Client: What is the target, and where does the binder sit?

Consultant: It is ribonuclease VapC from Thiotrichales, possibly one domain of it. The site spans helices and neighbouring loops, mixing hydrophobic and polar side chains. All structures and binding effects here are computed judgements of a modelled interface, not measurements.

Client: The target sequence is: MNVNKLLDTCILIDFSHGKPAAQAFIDSLELAPCISVLTVTEILAGIRNQREQVLFENLFSLWEVLPVTQTIATQGGKWLNQYLRSHGTDFVDAILAASAKVHHLELVTCNIKHFPMFPQLAAPYSTSL

The starting minibinder, our first baseline, is: QPRPDRPMTEAELEEARRKIRELLAQGKNIWSIVGIMAQEPYAANAIAKIIVEEAEKFKAAQQ

Predicted starting complex, target first:
């Protein structure tokens, strides 16, 4: 059974920078993926030029942007408490993980060591080179 | 620098639709087409809407 995907910021950054592996990953998507509203904030805060603004505003108009609900915040808070010091899981990582759990989505990220709550998580492509 | 919200001219719109149709025929998905079209100087927030319109026409033609 195929589950839909929740994309982390790093995937979007790599895509906007033209990384071939990220391009191939985005090309492989059959359904509009999900992103957290926190990912929208991170991306827009880091926009460097007009091309990036056009790219992301158009993608966000087509993709499913998930709000941070109280249920998500509660689960995220528990995981942040558990993993912050041991694995470098930060606030945004914890909310992203909780969003994936609550919505039954496959988390897609290259920062897999920040997500110890998902022990079988694998990056969609190599970040080397 | 182009403004993201300026209207495309009729010539720009026809060229955009033509390029989108070509990319659809190559098997590109909507998200990849957004990435390609975002590089065009005439691209704005409306380009996603045009891409979806052309993708729906393309899909309908397959039936």
């Amino acid at each position: 059974m195929n589950v839909n995907k929740l994309l982390d910021t790093c995937i979007l950054i790599d895509f906007s920078h033209g990384k071939p592996a990220a391009q191939a990953f985005i090309d492989s998507l059959e359904l509009a993926p999900c992103i957290s509203v926190l990912t929208v904030t991170e991306i827009l805060a880091g926009i460097r030029n007009q091309r990036e603004q056009v790219l992301f505003e158009n993608l966000f108009s087509l993709w499913e942007v998930l709000p941070v609900t109280q249920t998500i915040a509660t689960q995220g808070g528990k995981w942040l408490n558990q993993y912050l010091r041991s694995h470098g899981t930060d606030f945004v990582d914890a909310i992203l993980a909780a969003s994936a759990k609550v919505h039954h989505l496959e988390l897609v990220t290259c920062n897999i060591k920040h997500f110890p709550m998902f022990p079988q998580l694998a990056a969609p492509y190599s970040t080397s080179l | 620098q182009p403004r993201p919200d300026r209207p495309m001219t009729e010539a720009e719109l026809e060229e955009a639709r033509r390029k989108i149709r070509e990319l659809l025929a190559q098997g590109k998905n909507i998200w990849s087409i957004v990435g390609i079209m975002a590089q065009e100087p005439y691209a704005a927030n409306a380009i996603a809407k045009i891409i979806v319109e052309e993708a729906e026409k393309f899909k309908a033609a397959q039936q």

What holds them together?

Consultant: Binder N29 hydrogen-bonds to the backbone of target I26, D27 and L29, and binder S32 to target D27. Binder W31 lies in a hydrophobic patch including target I26, L29, L62 and W63. Binder V34 meets target L59, binder A38 meets target L55, and binder I47 and A48 meet target N58.

Client: Is the binder change N45S affinity-enhancing, affinity-reducing or affinity-neutral?

Consultant: Affinity-neutral, by prediction. Asparagine and serine in this loop both just graze target E57 and N58. A new backbone hydrogen bond from binder I47 to target N58 brings no clear benefit, so the baseline stays.

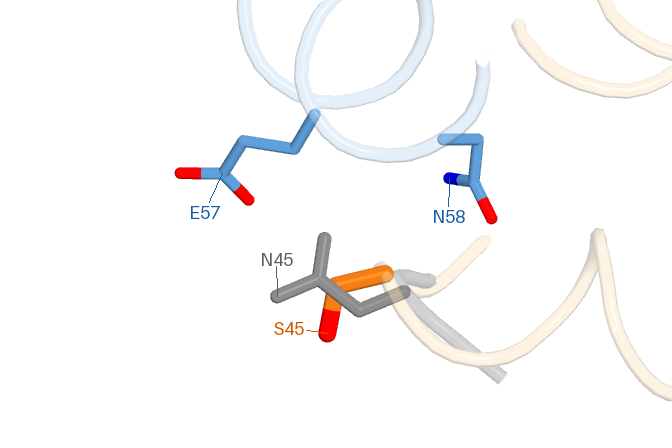
N45S near target E57 and N58, with the old side chain gray, the new one orange and target residues blue. Throughout, dashed lines are the polar contacts of just the one model drawn; the description keeps to bonds found in a majority of the models.

Client: Would you expect I30G with A44R to destabilise the complex?

Consultant: Yes, it is likely destabilised. Binder I30 skims target L62, and binder A44 skims target V54 and N58, but the candidate cannot be placed reliably. Glycine may loosen the helix, or arginine may crowd the loop.

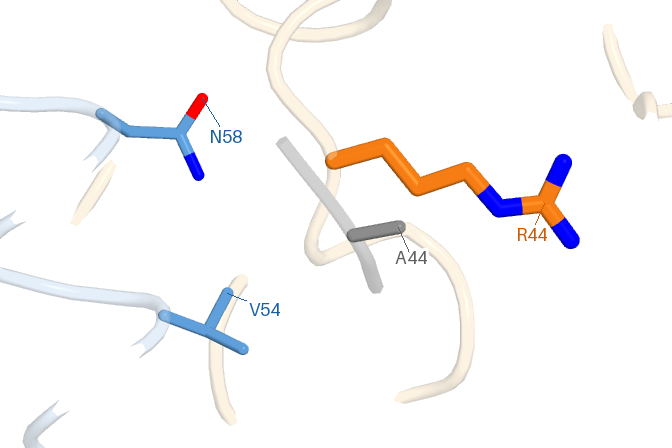
A44R with target V54 and N58.

Client: Do N29Y, N45E and A46G undermine what the baseline does well?

Consultant: Yes, predicted binding falls, and the pose becomes uncertain. Binder 45 and 46 make only marginal contact beforehand. Losing the N29 amide, which bonds to the target backbone, is a plausible cause, though not an isolated one.

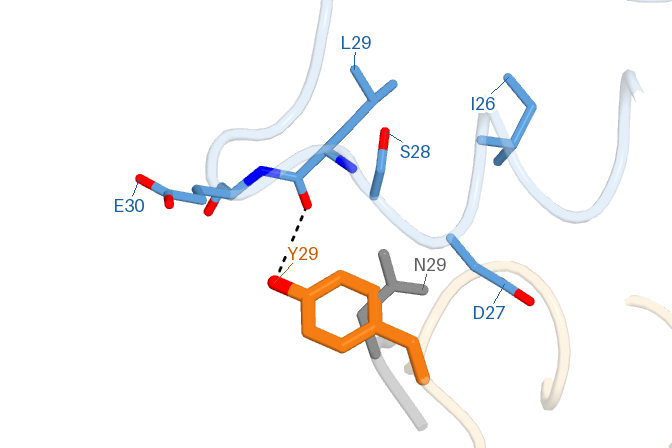
N29Y with target I26, D27, S28, L29 and E30.

Client: Pick the word for binding with G35S and N45Y: stronger or weaker?

Consultant: Neither; it is predicted about equal. Binder S35 rests against target F15, which glycine hardly reaches, while binder Y45 stays at the fringe of target E57 and N58. The baseline is unchanged.

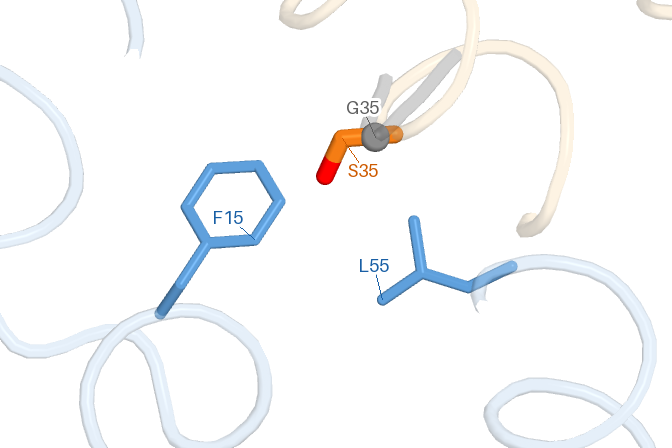
G35S with target F15 and L55.

Client: Should I30V with A48R keep, gain or lose binding?

Consultant: It is likely to lose binding. Binder 30 still only brushes target L62. Arginine at 48 adds contact with target S61 but loses alanine's backbone hydrogen bond to target N58, and binder W31 leaves target L62. The long side chain may disturb a close fit.

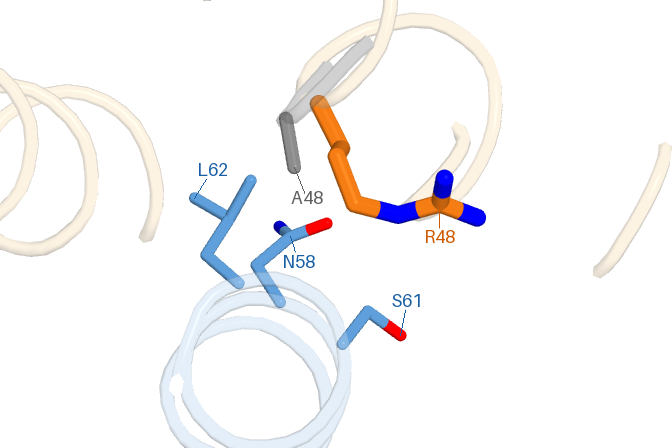
A48R with target N58, S61 and L62.

Client: How would you categorise A38L?

Consultant: Strongly affinity-reducing, as modelled. The binder's alanine sits against target L55, and with leucine no dependable pose emerges. This helix position apparently has little room, even for a hydrophobic group.

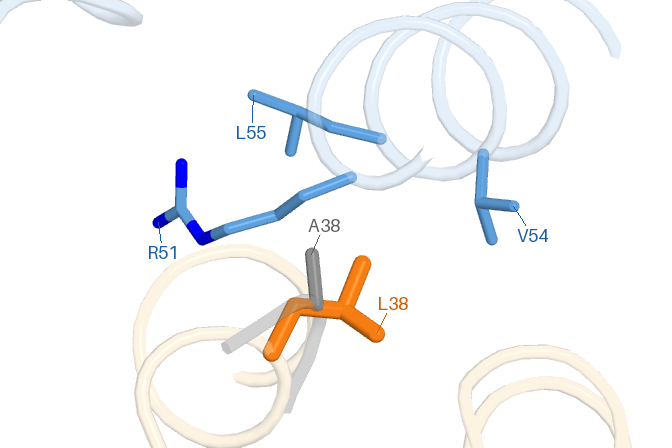
A38L with target R51, V54 and L55.

Client: Would A46N destabilise the complex?

Consultant: No, it is likely stabilised, and this becomes the baseline. Both residues merely skirt target N58. Binder I47 gains a backbone hydrogen bond to that residue, but it does so with N45S too, so the contacts don't fully explain the gain.

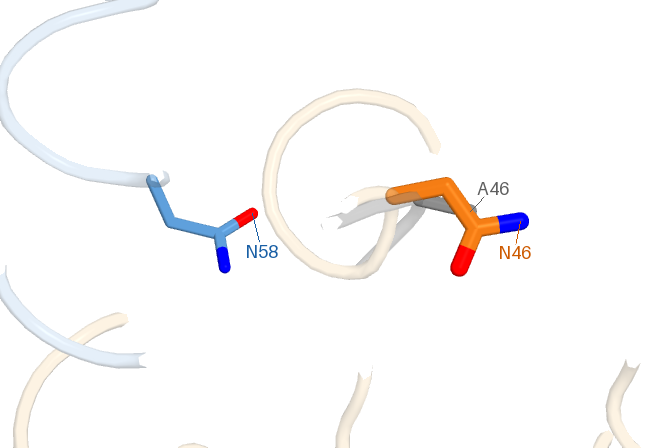
A46N with target N58.

Client: Do A38R and N45D undermine the baseline?

Consultant: Yes, severely, according to the prediction. Binder A38 nestles against target V54 and L55, while binder N45 is peripheral; the candidate has no trustworthy placement. Bulk at 38 is again suspect, though aspartate near target E57 could add repulsion.

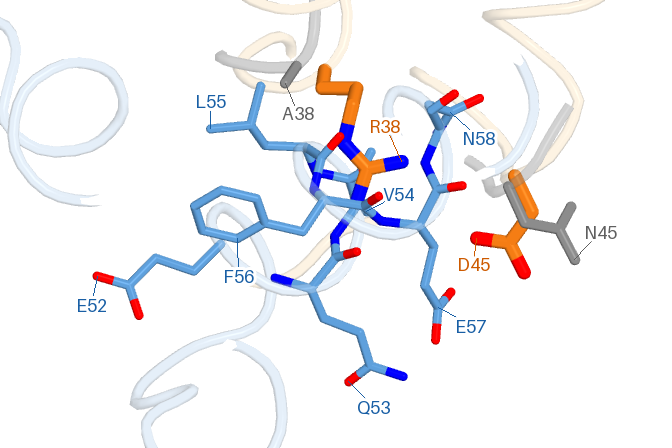
A38R and N45D laid onto the earlier design's pose, with target E52 through N58.

Client: Stronger or weaker with W31F and V34I?

Consultant: Predicted stronger, and both changes carry forward. Binder F31 gives up tryptophan's hydrogen bond to the target L29 backbone and its contact with I26, but adds target L31, P33 and L59. Binder I34 extends beyond target L59 to N58 and L62. Together they seem to fill the hydrophobic surface better.

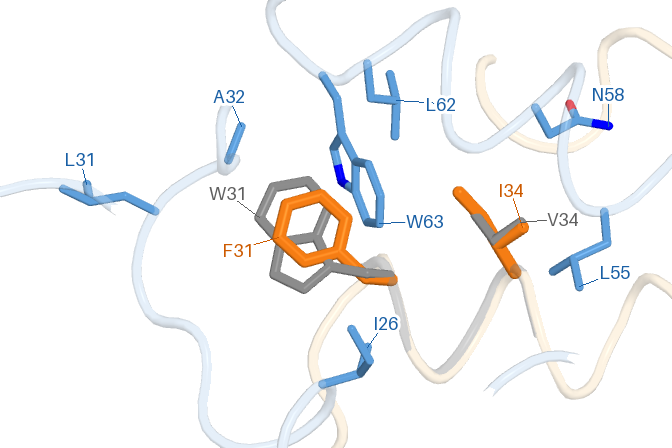
W31F and V34I with target I26, L31, A32, L55, N58, L62 and W63.

Client: Should F31L with I34K keep, gain or lose binding?

Consultant: It is likely to lose a great deal. Both original residues lie against target L59 and L62, and no credible pose survives their replacement. Leucine lacks the flat ring, and lysine would bring charge onto a greasy surface; either could be responsible.

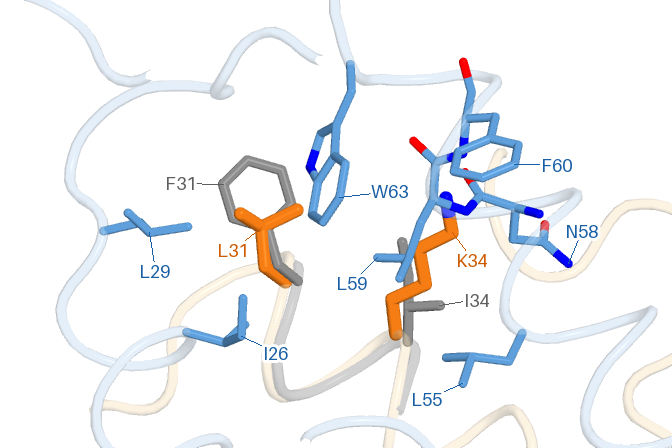
F31L and I34K laid onto the earlier design's pose, with target I26, L29, L55, N58, L59, F60 and W63.

Client: Which category fits F31T with A38K?

Consultant: Sharply affinity-reducing in the prediction, with the placement unresolved. Threonine is probably too small to cover the patch around target W63 as binder F31 does, and lysine too long for alanine's place beside target L55.

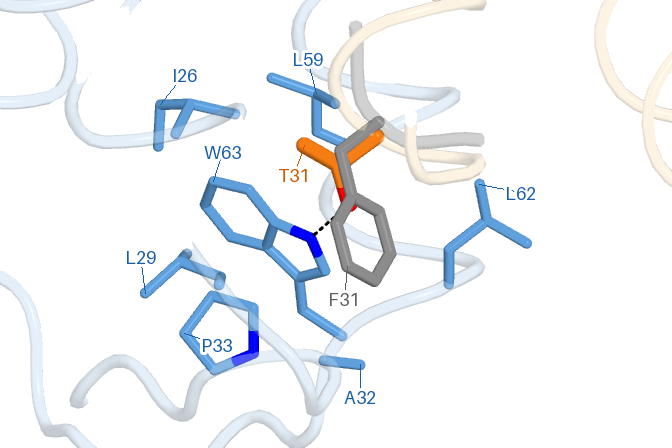
F31T with target I26, L29, A32, P33, L59, L62 and W63.

Client: Would P4V, F31I and A44F destabilise the complex?

Consultant: Yes, it is likely much less stable, with no convincing pose. Beforehand, binder P4 touches target V54, and the backbone of binder A44 bonds to target N58. Another candidate without a ring at 31 fares poorly, though the accompanying changes cloud the cause.

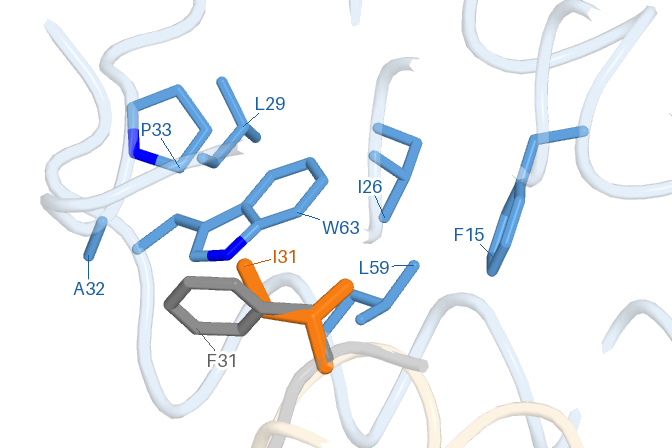
F31I with target F15, I26, L29, A32, P33, L59 and W63.

Client: Do R3N, A38L and N46T undermine the baseline?

Consultant: Yes, predicted binding drops steeply. Binder 3 and 46 lose their faint contacts. Binder L38 reaches beyond target L55 to V54 and makes a backbone hydrogen bond to R51. However, binder I34 leaves target L59, and binder A44 and I47 lose their backbone bonds to target N58. Leucine may prop the interface apart.

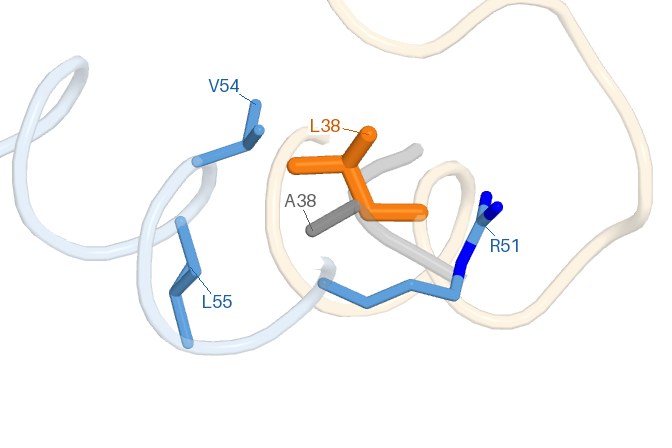
A38L with target R51, V54 and L55.

Client: Stronger or weaker with Q39G and I47L?

Consultant: Stronger, by prediction, giving a new baseline. Binder 39 remains marginal to target R51. Binder L47 keeps the backbone bond to target N58 but sheds isoleucine's packing there, while binder I34 gains target L55. A subtle reseating is possible, but the contacts explain little.

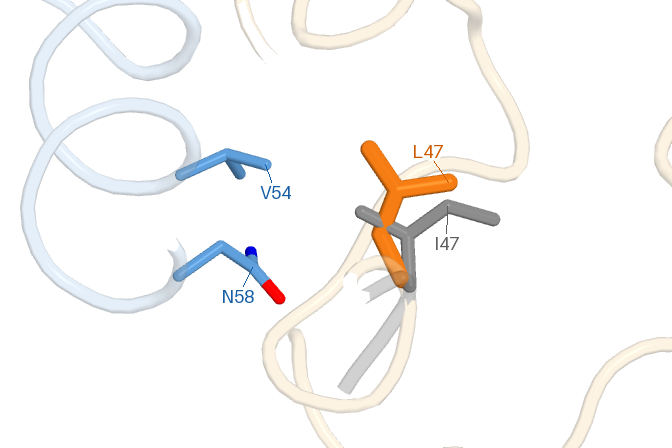
I47L with target V54 and N58.

Client: Should K28E with L47T keep, gain or lose binding?

Consultant: A large loss is expected. Binder 28, previously a lysine just within reach of target D27, now puts a negative charge beside that acid. Binder T47 loses the backbone bond to target N58, and binder N29 loses its own to target D27. A new hydrogen bond from binder N45 to target E57 apparently cannot compensate.

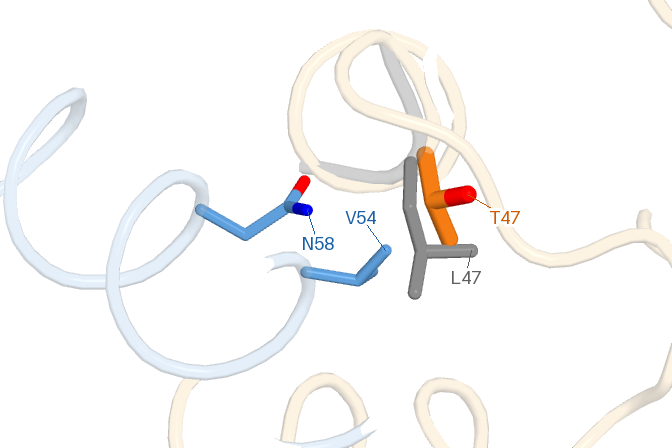
L47T with target V54 and N58.

Client: How would you categorise I30M with S32I?

Consultant: Affinity-reducing, as computed. Binder I32 trades serine's hydrogen bond to target D27 for added contact with target F15, Q23 and I26. Meanwhile binder 30 and V52 both lose their hold on target L62, which may outweigh the new packing.

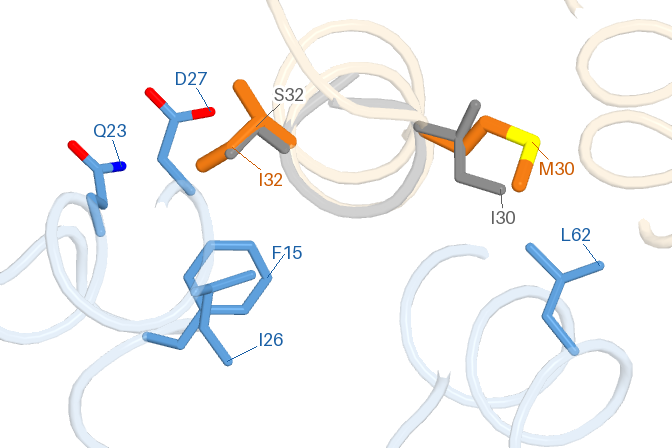
S32I and I30M with target F15, Q23, I26, D27 and L62.

Client: Would F31H, S32L and N45S destabilise the complex?

Consultant: No, it is likely stabilised, and all are kept. Binder H31 covers less than phenylalanine, retaining target L29 and A32, but hydrogen-bonds to target W63. Binder L32 exchanges the hydrogen bond to target D27 for contact with target F15 and Q23, so that bond appears dispensable. Binder S45 settles against target E57. N45S alone is predicted neutral on the starting design, which points tentatively to the other changes.

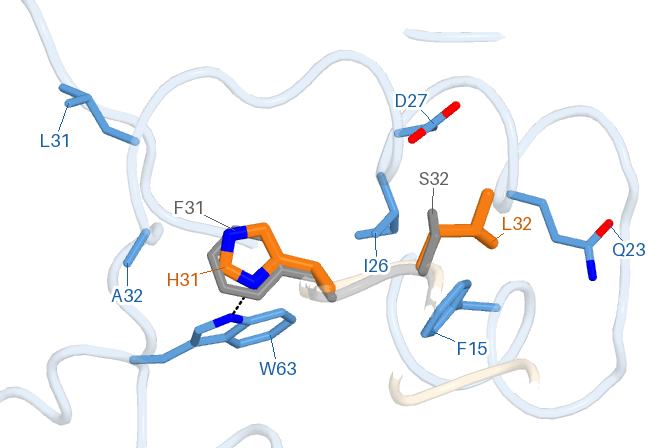
F31H and S32L with target F15, Q23, I26, D27, L31, A32 and W63.

Client: Which design is best overall?

Consultant: That last candidate, with a confident modelled interface and far better predicted binding than the start. It carries W31H, S32L, V34I, Q39G, N45S, A46N and I47L.

Its sequence is: QPRPDRPMTEAELEEARRKIRELLAQGKNIHLIIGIMAGEPYAASNLAKIIVEEAEKFKAAQQ

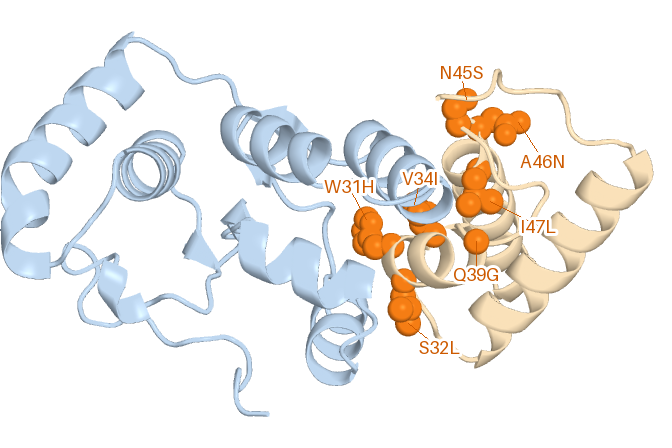
The whole final complex, with the target pale blue, the binder pale orange and side chains that differ from the start as orange spheres.

Client: What does this target want from a binder?

Consultant: The predictions favour asparagine at binder 29, bonding to the target backbone, and an aromatic ring at 31 beside target W63. They favour leucine at 32 against target F15 and Q23, and isoleucine at 34 over target L59 and L62. Alanine suits binder 38 and 48, while the backbone of binder 44, 47 and 48 should stay within bonding reach of target N58. Binder 45 tolerates several side chains.

They disfavour bulk at binder 38 most clearly. On evidence from combined changes only, they also argue against losing the ring at 31, replacing I30, placing charge at 34, or putting an acid near target D27.